# Substitutions in a minibinder against a VCBS repeat-containing protein

The target is a VCBS repeat-containing protein from a Chitinophagaceae bacterium, possibly just one domain of it. Its binding site combines a helical stretch with several strands and loops.

Target sequence: MIDARLNNNRVKGFSEQRLPESMYELFDFVDDNKQVKQLGRGDYYLIGKRYKISDNTIGLLMFGSDDKISTSSQLFVWDIKAGKIVQTVYLAASYGDEEGFSNAISYLEDVNGDKKMDIVNITCSSDYSSKKKYQVASTIYVFNGQRFIATKQKADLKKYPAQCK

Starting 85-residue minibinder: ERFGLRLSAVRVTRRGDSYIAEVQSDDGETQEILMSERFVERLMRDPEFRQDIVNFLVRVFGVSEDAAREYIELLRRVLRVIRRQ

This is the structural model for those sequences.
Amino acid sequence: MIDARLNNNRVKGFSEQRLPESMYELFDFVDDNKQVKQLGRGDYYLIGKRYKISDNTIGLLMFGSDDKISTSSQLFVWDIKAGKIVQTVYLAASYGDEEGFSNAISYLEDVNGDKKMDIVNITCSSDYSSKKKYQVASTIYVFNGQRFIATKQKADLKKYPAQCK
Amino acid sequence: ERFGLRLSAVRVTRRGDSYIAEVQSDDGETQEILMSERFVERLMRDPEFRQDIVNFLVRVFGVSEDAAREYIELLRRVLRVIRRQ
């Protein structure tokens, strides 16, 4: 389970090693829509686990914090042959105050039997003004050989529980 | 693991304080490399920074030291081509 919630200023599954600001530009890339993606100035990042997604693809987990209000965990998808990042996937995010919250988490495993890592992303949210207790949404991403692609398949919430607390 | 970039065609577009270099890879696919002017200058002028990048790529992405050095040299070649235009 990939999370973005802080516990004693730590995030489960990440090292205490901060990404040095001098290395931020290694994570800049141009996406498929020709948009420049860059790490936020003033944010801090923690380096997480490396995943072998395929023979040509590495995923690097990275935690980012906007100073206690908003946190996220992202997977940076690196194409080895191209020597660059080709995608980011938001795996987890945490935002909350006394009027509402949103918490997203992910499970990284093979969910369709193809022996490749898939992503099960689950979001739980509450809006104080709506009087609904919780809304739960899920997205399953599968790797197509180059990128993770969102599917229409819904997650089994008994196997992949949401984190609504 | 090894990075593989080959300079057979380079097209450069400036976007803000950055360059987007389109280079053709060994398999004929176009790849895009994004570099800021500051990163370019530091990469060219600071051997300690180049070593820091090599060490980072090896430790964090798990590539070989030789592959990391080859990647740095490819980036420097792209930059030299850009600056001669």
């Amino acid at each position: 389970m990939i999370d973005a919630r802080l516990n004693n200023n730590r995030v489960k599954g990440f090292s205490e090693q901060r990404l040095p600001e001098s290395m931020y530009e290694l994570f800049d890339f141009v996406d498929d829509n020709k948009q420049v993606k860059q790490l936020g100035r003033g944010d801090y990042y923690l380096i997480g686990k490396r995943y072998k997604i395929s023979d040509n693809t590495i995923g690097l987990l990275m935690f980012g914090s906007d100073d206690k209000i908003s946190t996220s965990s992202q997977l940076f998808v690196w194409d080895i042959k191209a020597g660059k990042i080709v995608q980011t996937v938001y795996l987890a995010a945490s935002y909350g105050d006394e009027e509402g919250f949103s918490n997203a988490i992910s499970y990284l495993e093979d969910v369709n039997g193809d022996k490749k890592m898939d992503i099960v992303n689950i979001t739980c949210s509450s809006d104080y003004s709506s009087k609904k207790k919780y809304q739960v949404a899920s997205t399953i991403y599968v790797f197509n050989g180059q990128r993770f692609i969102a599917t229409k398949q819904k997650a089994d919430l008994k196997k992949y529980p949401a984190q609504c607390k | 693991e090894r990075f593989g970039l080959r300079l057979s065609a380079v097209r450069v577009t400036r976007r803000g304080d950055s360059y987007i270099a389109e280079v053709q890879s060994d398999d004929g696919e176009t790849q895009e490399i994004l570099m800021s002017e500051r990163f370019v200058e530091r990469l060219m002028r600071d051997p300690e920074f180049r070593q820091d990048i090599v060490n980072f790529l090896v430790r964090v992405f798990g590539v070989s030291e030789d592959a990391a050095r080859e990647y740095i040299e490819l980036l420097r070649r792209v930059l030299r081509v850009i600056r001669r235009q």

All structures and binding outcomes here are computed rather than measured. Each round makes substitutions in the working design, the best binder so far, and is judged against it.

## Round 1: F3M + F49Y + F56R

Here F3M + F49Y + F56R sharply lowers predicted binding. Binder F56 starts among target L19, M23, L26, F27 and I47, a hydrophobic patch likely to suit arginine poorly. Binder F3 starts against target W78 and G83, and binder F49 against target S22. The variant cannot be placed reliably, leaving the cause uncertain.

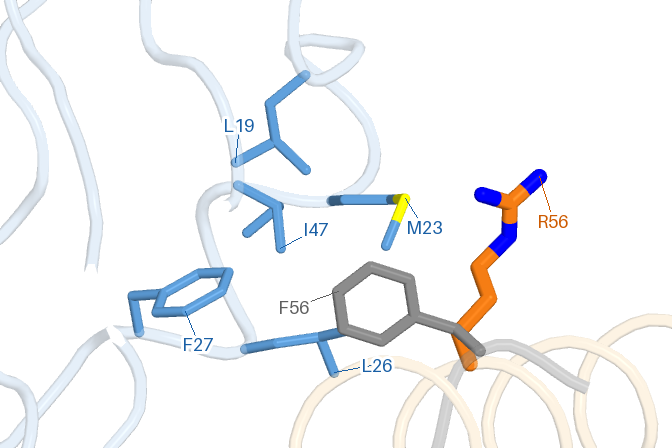
F56R by target L19, M23, L26, F27 and I47, with the old side chain gray, the new orange and the target blue. These views use one predicted model apiece and draw its polar contacts as dashes; the description keeps to bonds found in a majority of the models.

## Round 2: Q31Y + I53V

Q31Y + I53V at the interface is predicted to favor binding. On the binder's third strand, Y31 keeps the contact with target A82 and adds K84, whose long side chain can lie against a ring. In helix 2, the smaller V53 still meets target M23 and L26. Both substitutions carry forward.

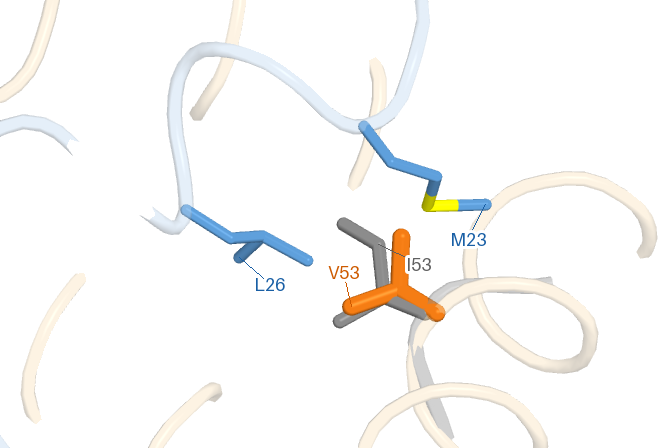
I53V by target M23 and L26.

## Round 3: L34H + F39L

Swapped into the working design, L34H + F39L severely impairs modelled binding. Binder L34 rests on target D28, F29 and V36, and binder F39, in helix 1, on target E25 and L26. Polar histidine and smaller leucine may disrupt this packing, but no dependable pose emerges.

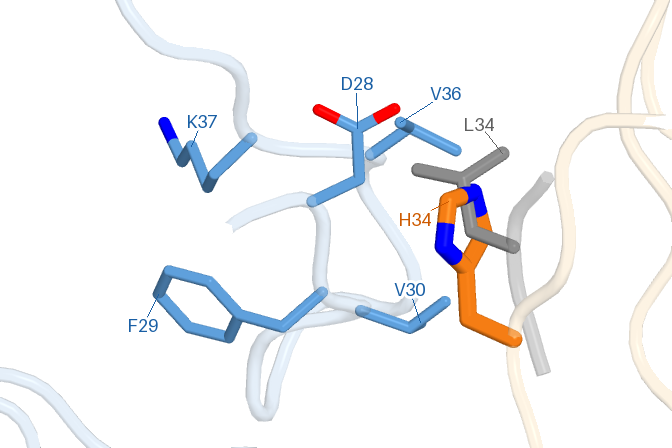
L34H by target D28, F29, V30, V36 and K37.

## Round 4: E32F + Y71N + L75R

Here E32F + Y71N + L75R raises predicted binding. Binder F32 trades a salt bridge with target K34 for packing against it. In helix 3, N71 gains a hydrogen bond to the target backbone at I80, and R75 gains one at G83. These polar side chains plausibly suit the loop's exposed backbone. All three are kept.

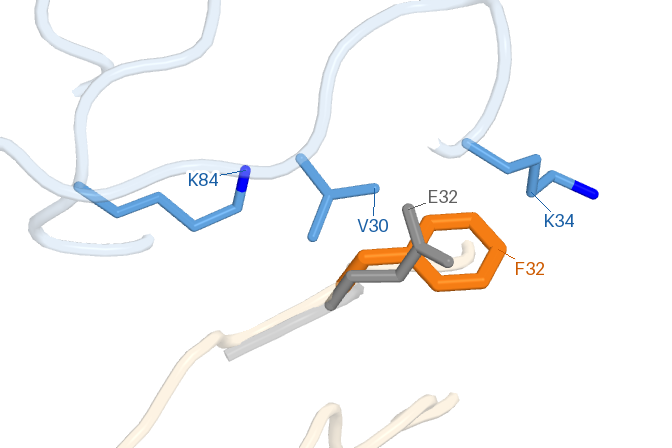
E32F by target V30, K34 and K84.

## Round 5: R2K + F56A

R2K + F56A strongly disfavors binding in the model. Where binder F56 covers target L19, M23, L26 and F27, alanine only grazes M23 and L26. Binder R2 has just a faint contact with target K81 to lose, so the emptied hydrophobic patch is the likelier cause.

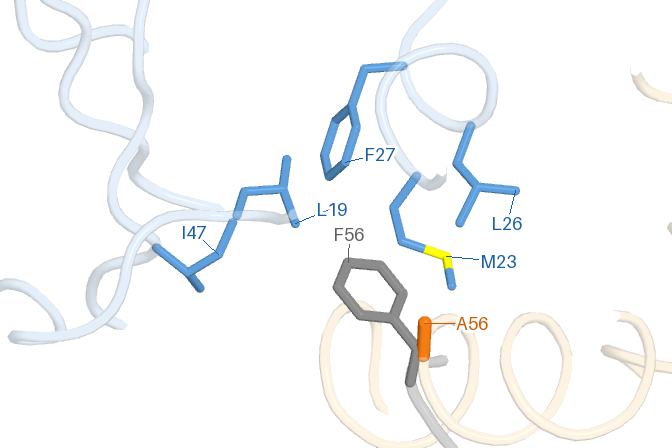
F56A by target L19, M23, L26, F27 and I47.

## Round 6: R59V + N71A

In the working design, R59V + N71A greatly impairs predicted binding. Binder position 59 exchanges its backbone hydrogen bond to target R50 for packing on I47. Binder A71 cannot replace asparagine's bond to target I80. The pose also changes, making the two effects hard to separate.

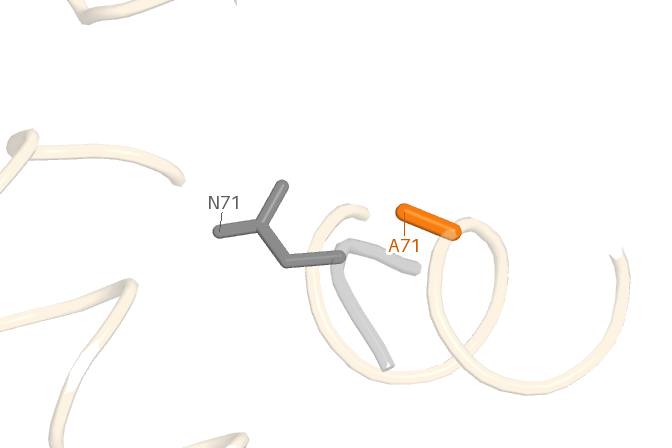
N71A, with the old binder overlaid on the new pose and no target residue near enough to draw.

## Round 7: S36A + F39L + D52E

Here S36A + F39L + D52E lowers computed binding. Binder L39 retains target E25 but loses L26, suggesting that the ring's reach is useful. Binder loop position 36 only brushes target E25 either way, and the longer binder E52 gains packing on target M23 without rescuing the set.

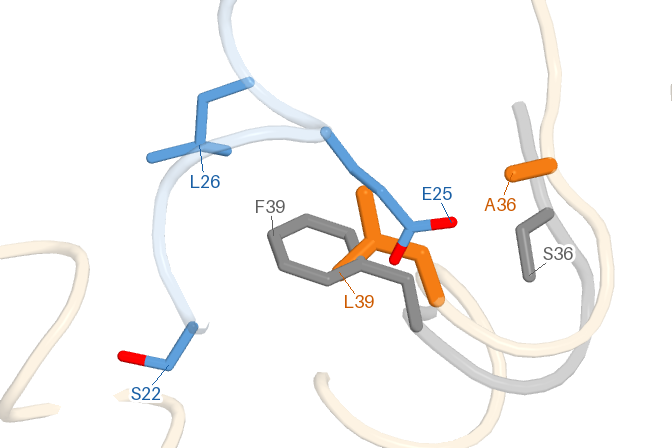
F39L + S36A by target S22, E25 and L26.

## Round 8: L5I + F56L + F61R

L5I + F56L + F61R at the interface is expected to disfavor binding heavily. Binder F61 nestles among target F27, I58, L60, W78 and I85. Arginine keeps only W78 of these and bonds to the G83 backbone, its charge probably ill suited to the pocket. Binder L56 also loses target F27, and binder I5 loses target K81 and A82.

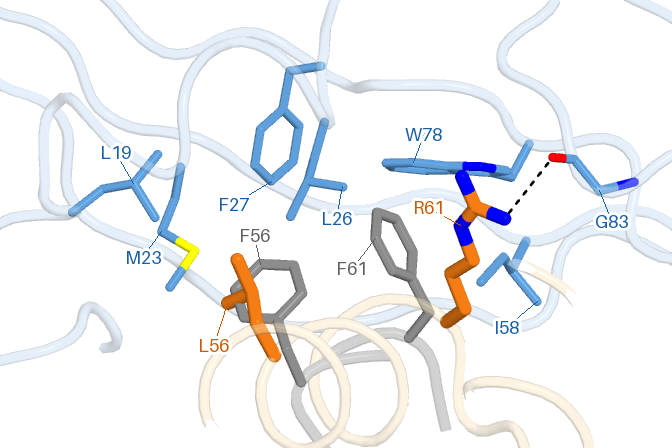
F61R + F56L by target L19, M23, L26, F27, I58, W78 and G83.

## Round 9: Y31F + D52N + R75L

Swapped in together, Y31F + D52N + R75L badly impairs modelled binding. Binder F31 leaves target A82 and K84, and binder L75 lacks arginine's hydrogen bond to target G83. Binder N52 gains contacts at target P20, S22 and M23, but the pose shifts, perhaps because the hold on the loop weakens.

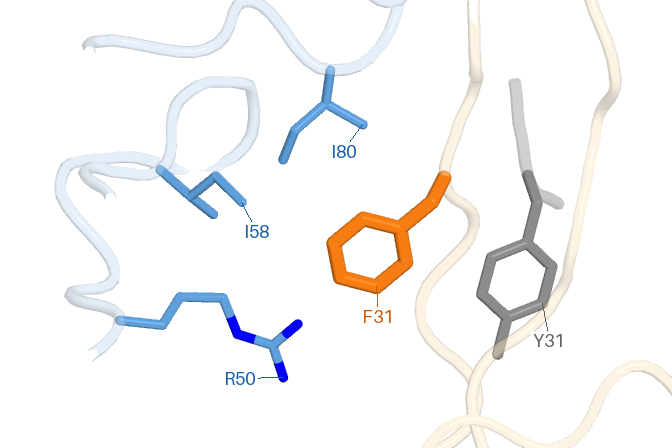
Y31F by target R50, I58 and I80, with the old binder overlaid on the new pose.

## Round 10: L34A + F39Y + F49Y

Here L34A + F39Y + F49Y keeps predicted binding about steady. Binder A34 still meets target D28 and V36 and adds F29, so bulk seems unnecessary there. Binder Y39 loses target L26, while binder Y49 hydrogen-bonds to the backbone of target S22, possibly compensating. The round 4 design stays.

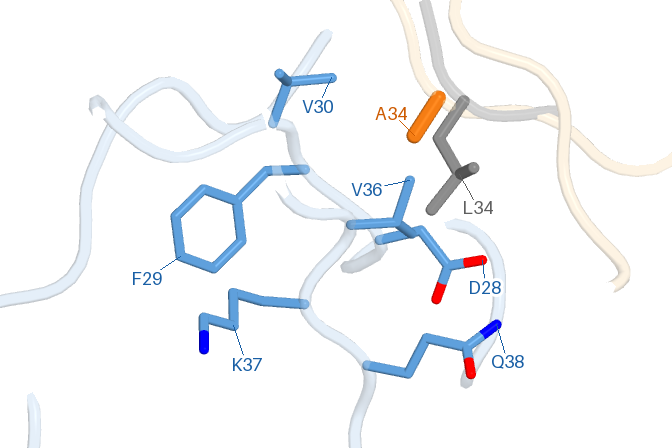
L34A by target D28, F29, V30, V36, K37 and Q38.

## Round 11: D27N + F49Y + N71R

D27N + F49Y + N71R strongly disfavors computed binding. Binder R71 lies against target W78 and G83 but forfeits the hydrogen bond to I80. That loss is the leading suspect, since binder position 27 makes no lasting contact and Y49 behaves as in round 10.

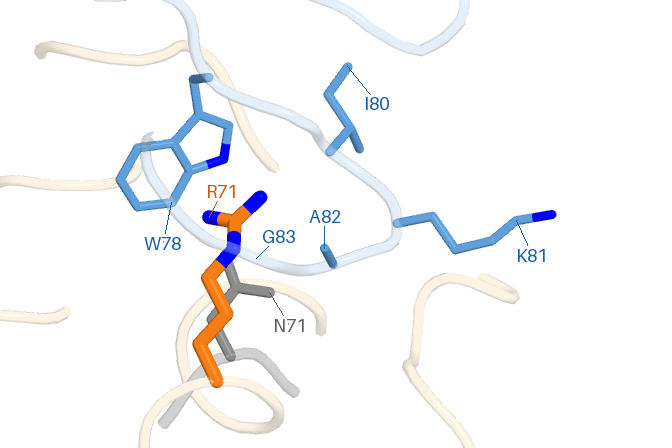
N71R by target W78 and I80 through G83.

## Round 12: F39L + L57A + N71L

Placed in the working design, F39L + L57A + N71L severely impairs predicted binding. Binder L39 loses target L26, and binder A57 no longer reaches target W78. Binder L71 touches target W78 and G83, but its side chain cannot hydrogen-bond. Each loss may contribute.

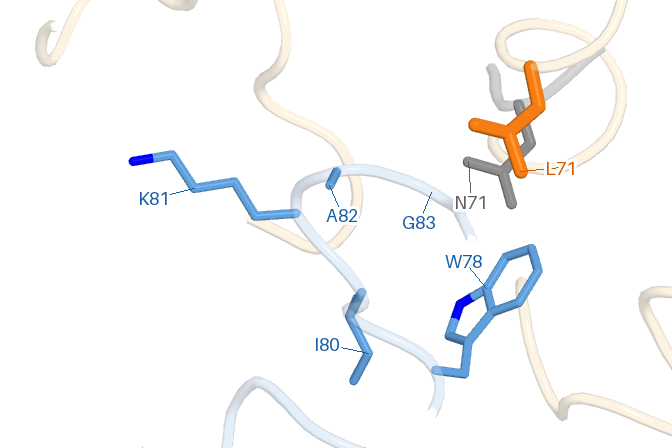
N71L by target W78 and I80 through G83.

## Round 13: G4A + I33F + M35R

Here G4A + I33F + M35R raises modelled binding. Binder I33 only skims target K84, whereas its replacement spreads over target D28, V36 and Q38. Binder loop position 35, previously free, now meets target E25 and forms a salt bridge with D28, a plausible charge match. Binder position 4 stays marginal, near target K81. All three carry forward.

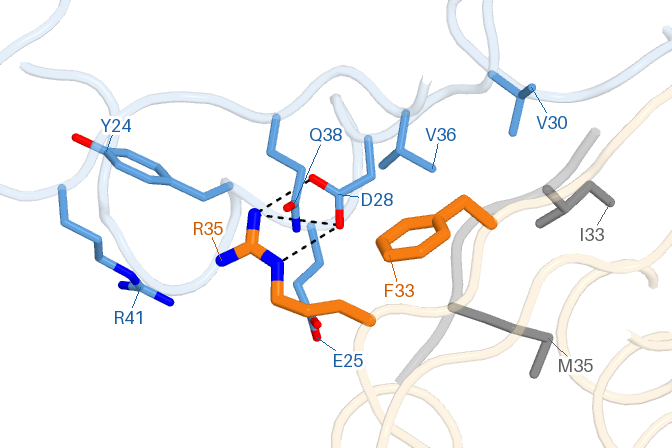
I33F + M35R by target residues including E25, D28, V36 and Q38, with the old binder overlaid on the new pose.

## Round 14: R35F + V60F

R35F + V60F at the interface is predicted to disfavor binding. Binder F35 gives up target E25 and the salt bridge with D28. Binder F60 keeps target I47 but trades L60 for Q17. Lost charge pairing, an oversized ring or both could be responsible.

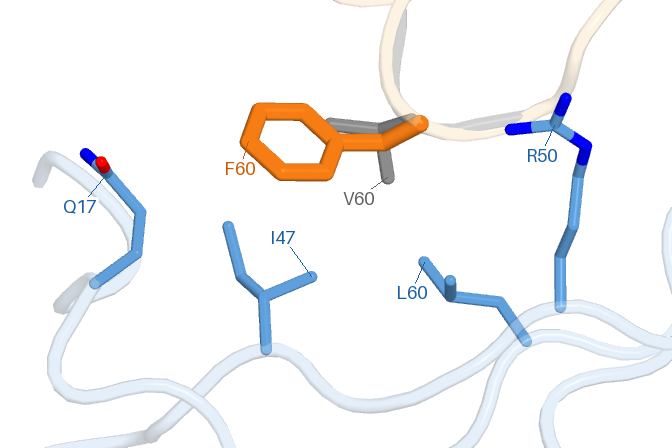
V60F by target Q17, I47, R50 and L60.

## Round 15: T30V + F61Y

Swapped into the working design, T30V + F61Y greatly impairs computed binding. Binder V30 touches target K84 without threonine's hydrogen bond. Binder Y61 keeps target L60 and W78 but loses F27 and I85. As in round 8, this pocket appears to resist a polar group.

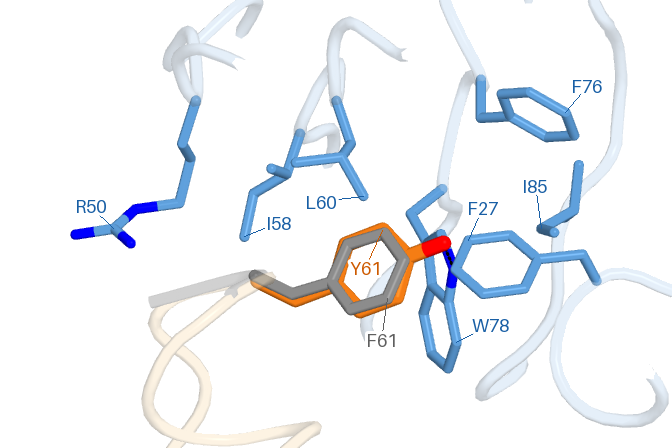
F61Y by target residues including F27, L60, W78 and I85.

## Round 16: R2E + D52E + L57M

Here R2E + D52E + L57M lowers predicted binding. Binder position 57 moves from target W78 to L26, binder E52 again leans on target M23, and binder position 2 stays clear. Losing the tryptophan contact may matter, though D52E also belongs to the unfavorable set in round 7.

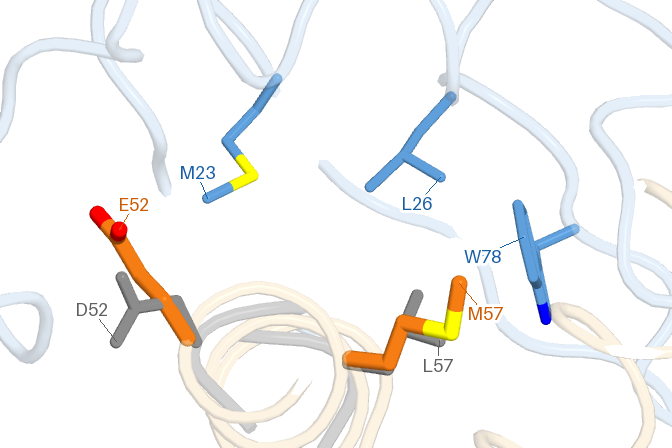
L57M + D52E by target M23, L26 and W78.

## Round 17: T30H + F32W

T30H + F32W has a roughly neutral influence on modelled binding. Both new rings rest on target K84. Binder position 30 loses its hydrogen bond there with little apparent cost, which points toward F61Y as the problem in round 15. Neither substitution is kept.

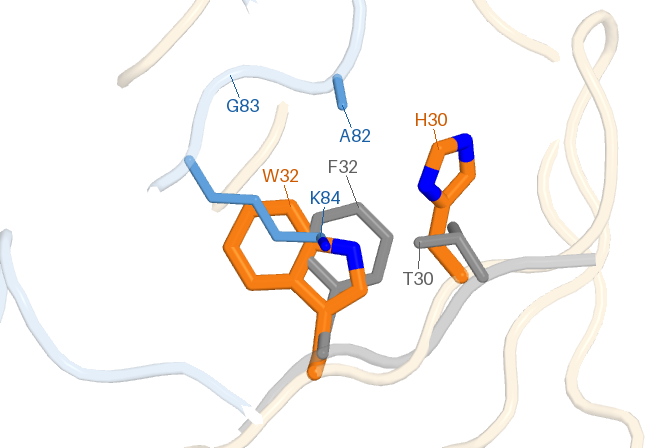
F32W + T30H by target A82, G83 and K84.

## The resulting design

The best design comes from round 13 and carries G4A + Q31Y + E32F + I33F + M35R + I53V + Y71N + L75R. It is predicted to bind far better than the start, with a confidently modelled interface.

Final sequence: ERFALRLSAVRVTRRGDSYIAEVQSDDGETYFFLRSERFVERLMRDPEFRQDVVNFLVRVFGVSEDAARENIELRRRVLRVIRRQ

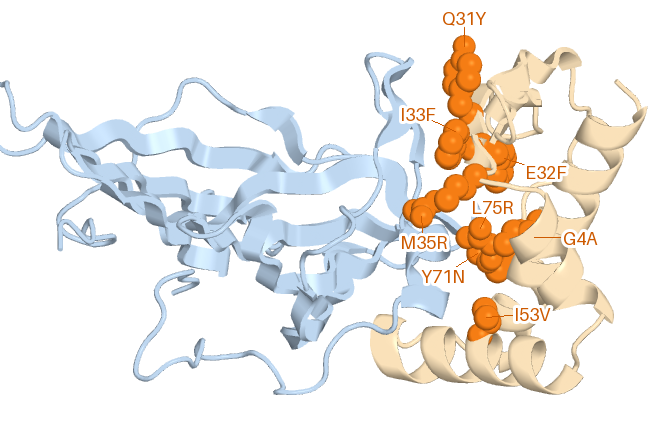
The final complex, with the target pale blue, the binder pale orange and side chains that differ from the start as orange spheres.

## What this target wants

Because substitutions come in groups, individual preferences are inferences. The predictions favor phenylalanine at binder positions 56 and 61, covering the hydrophobic surface around target M23, L26, F27 and W78, supported by binder F39, V53, L57 and V60.

Around that core, they favor binder N71 and R75 for hydrogen bonds to the target's loop backbone near G83, aromatic rings at binder positions 31 to 33, and binder R35 opposite target D28. Binder positions 30 and 32 appear to allow some variety.

The predictions argue against shrinking or charging binder position 56, adding polarity at 61, shortening 39 to leucine, or removing the polar interactions made by 35, 71 and 75.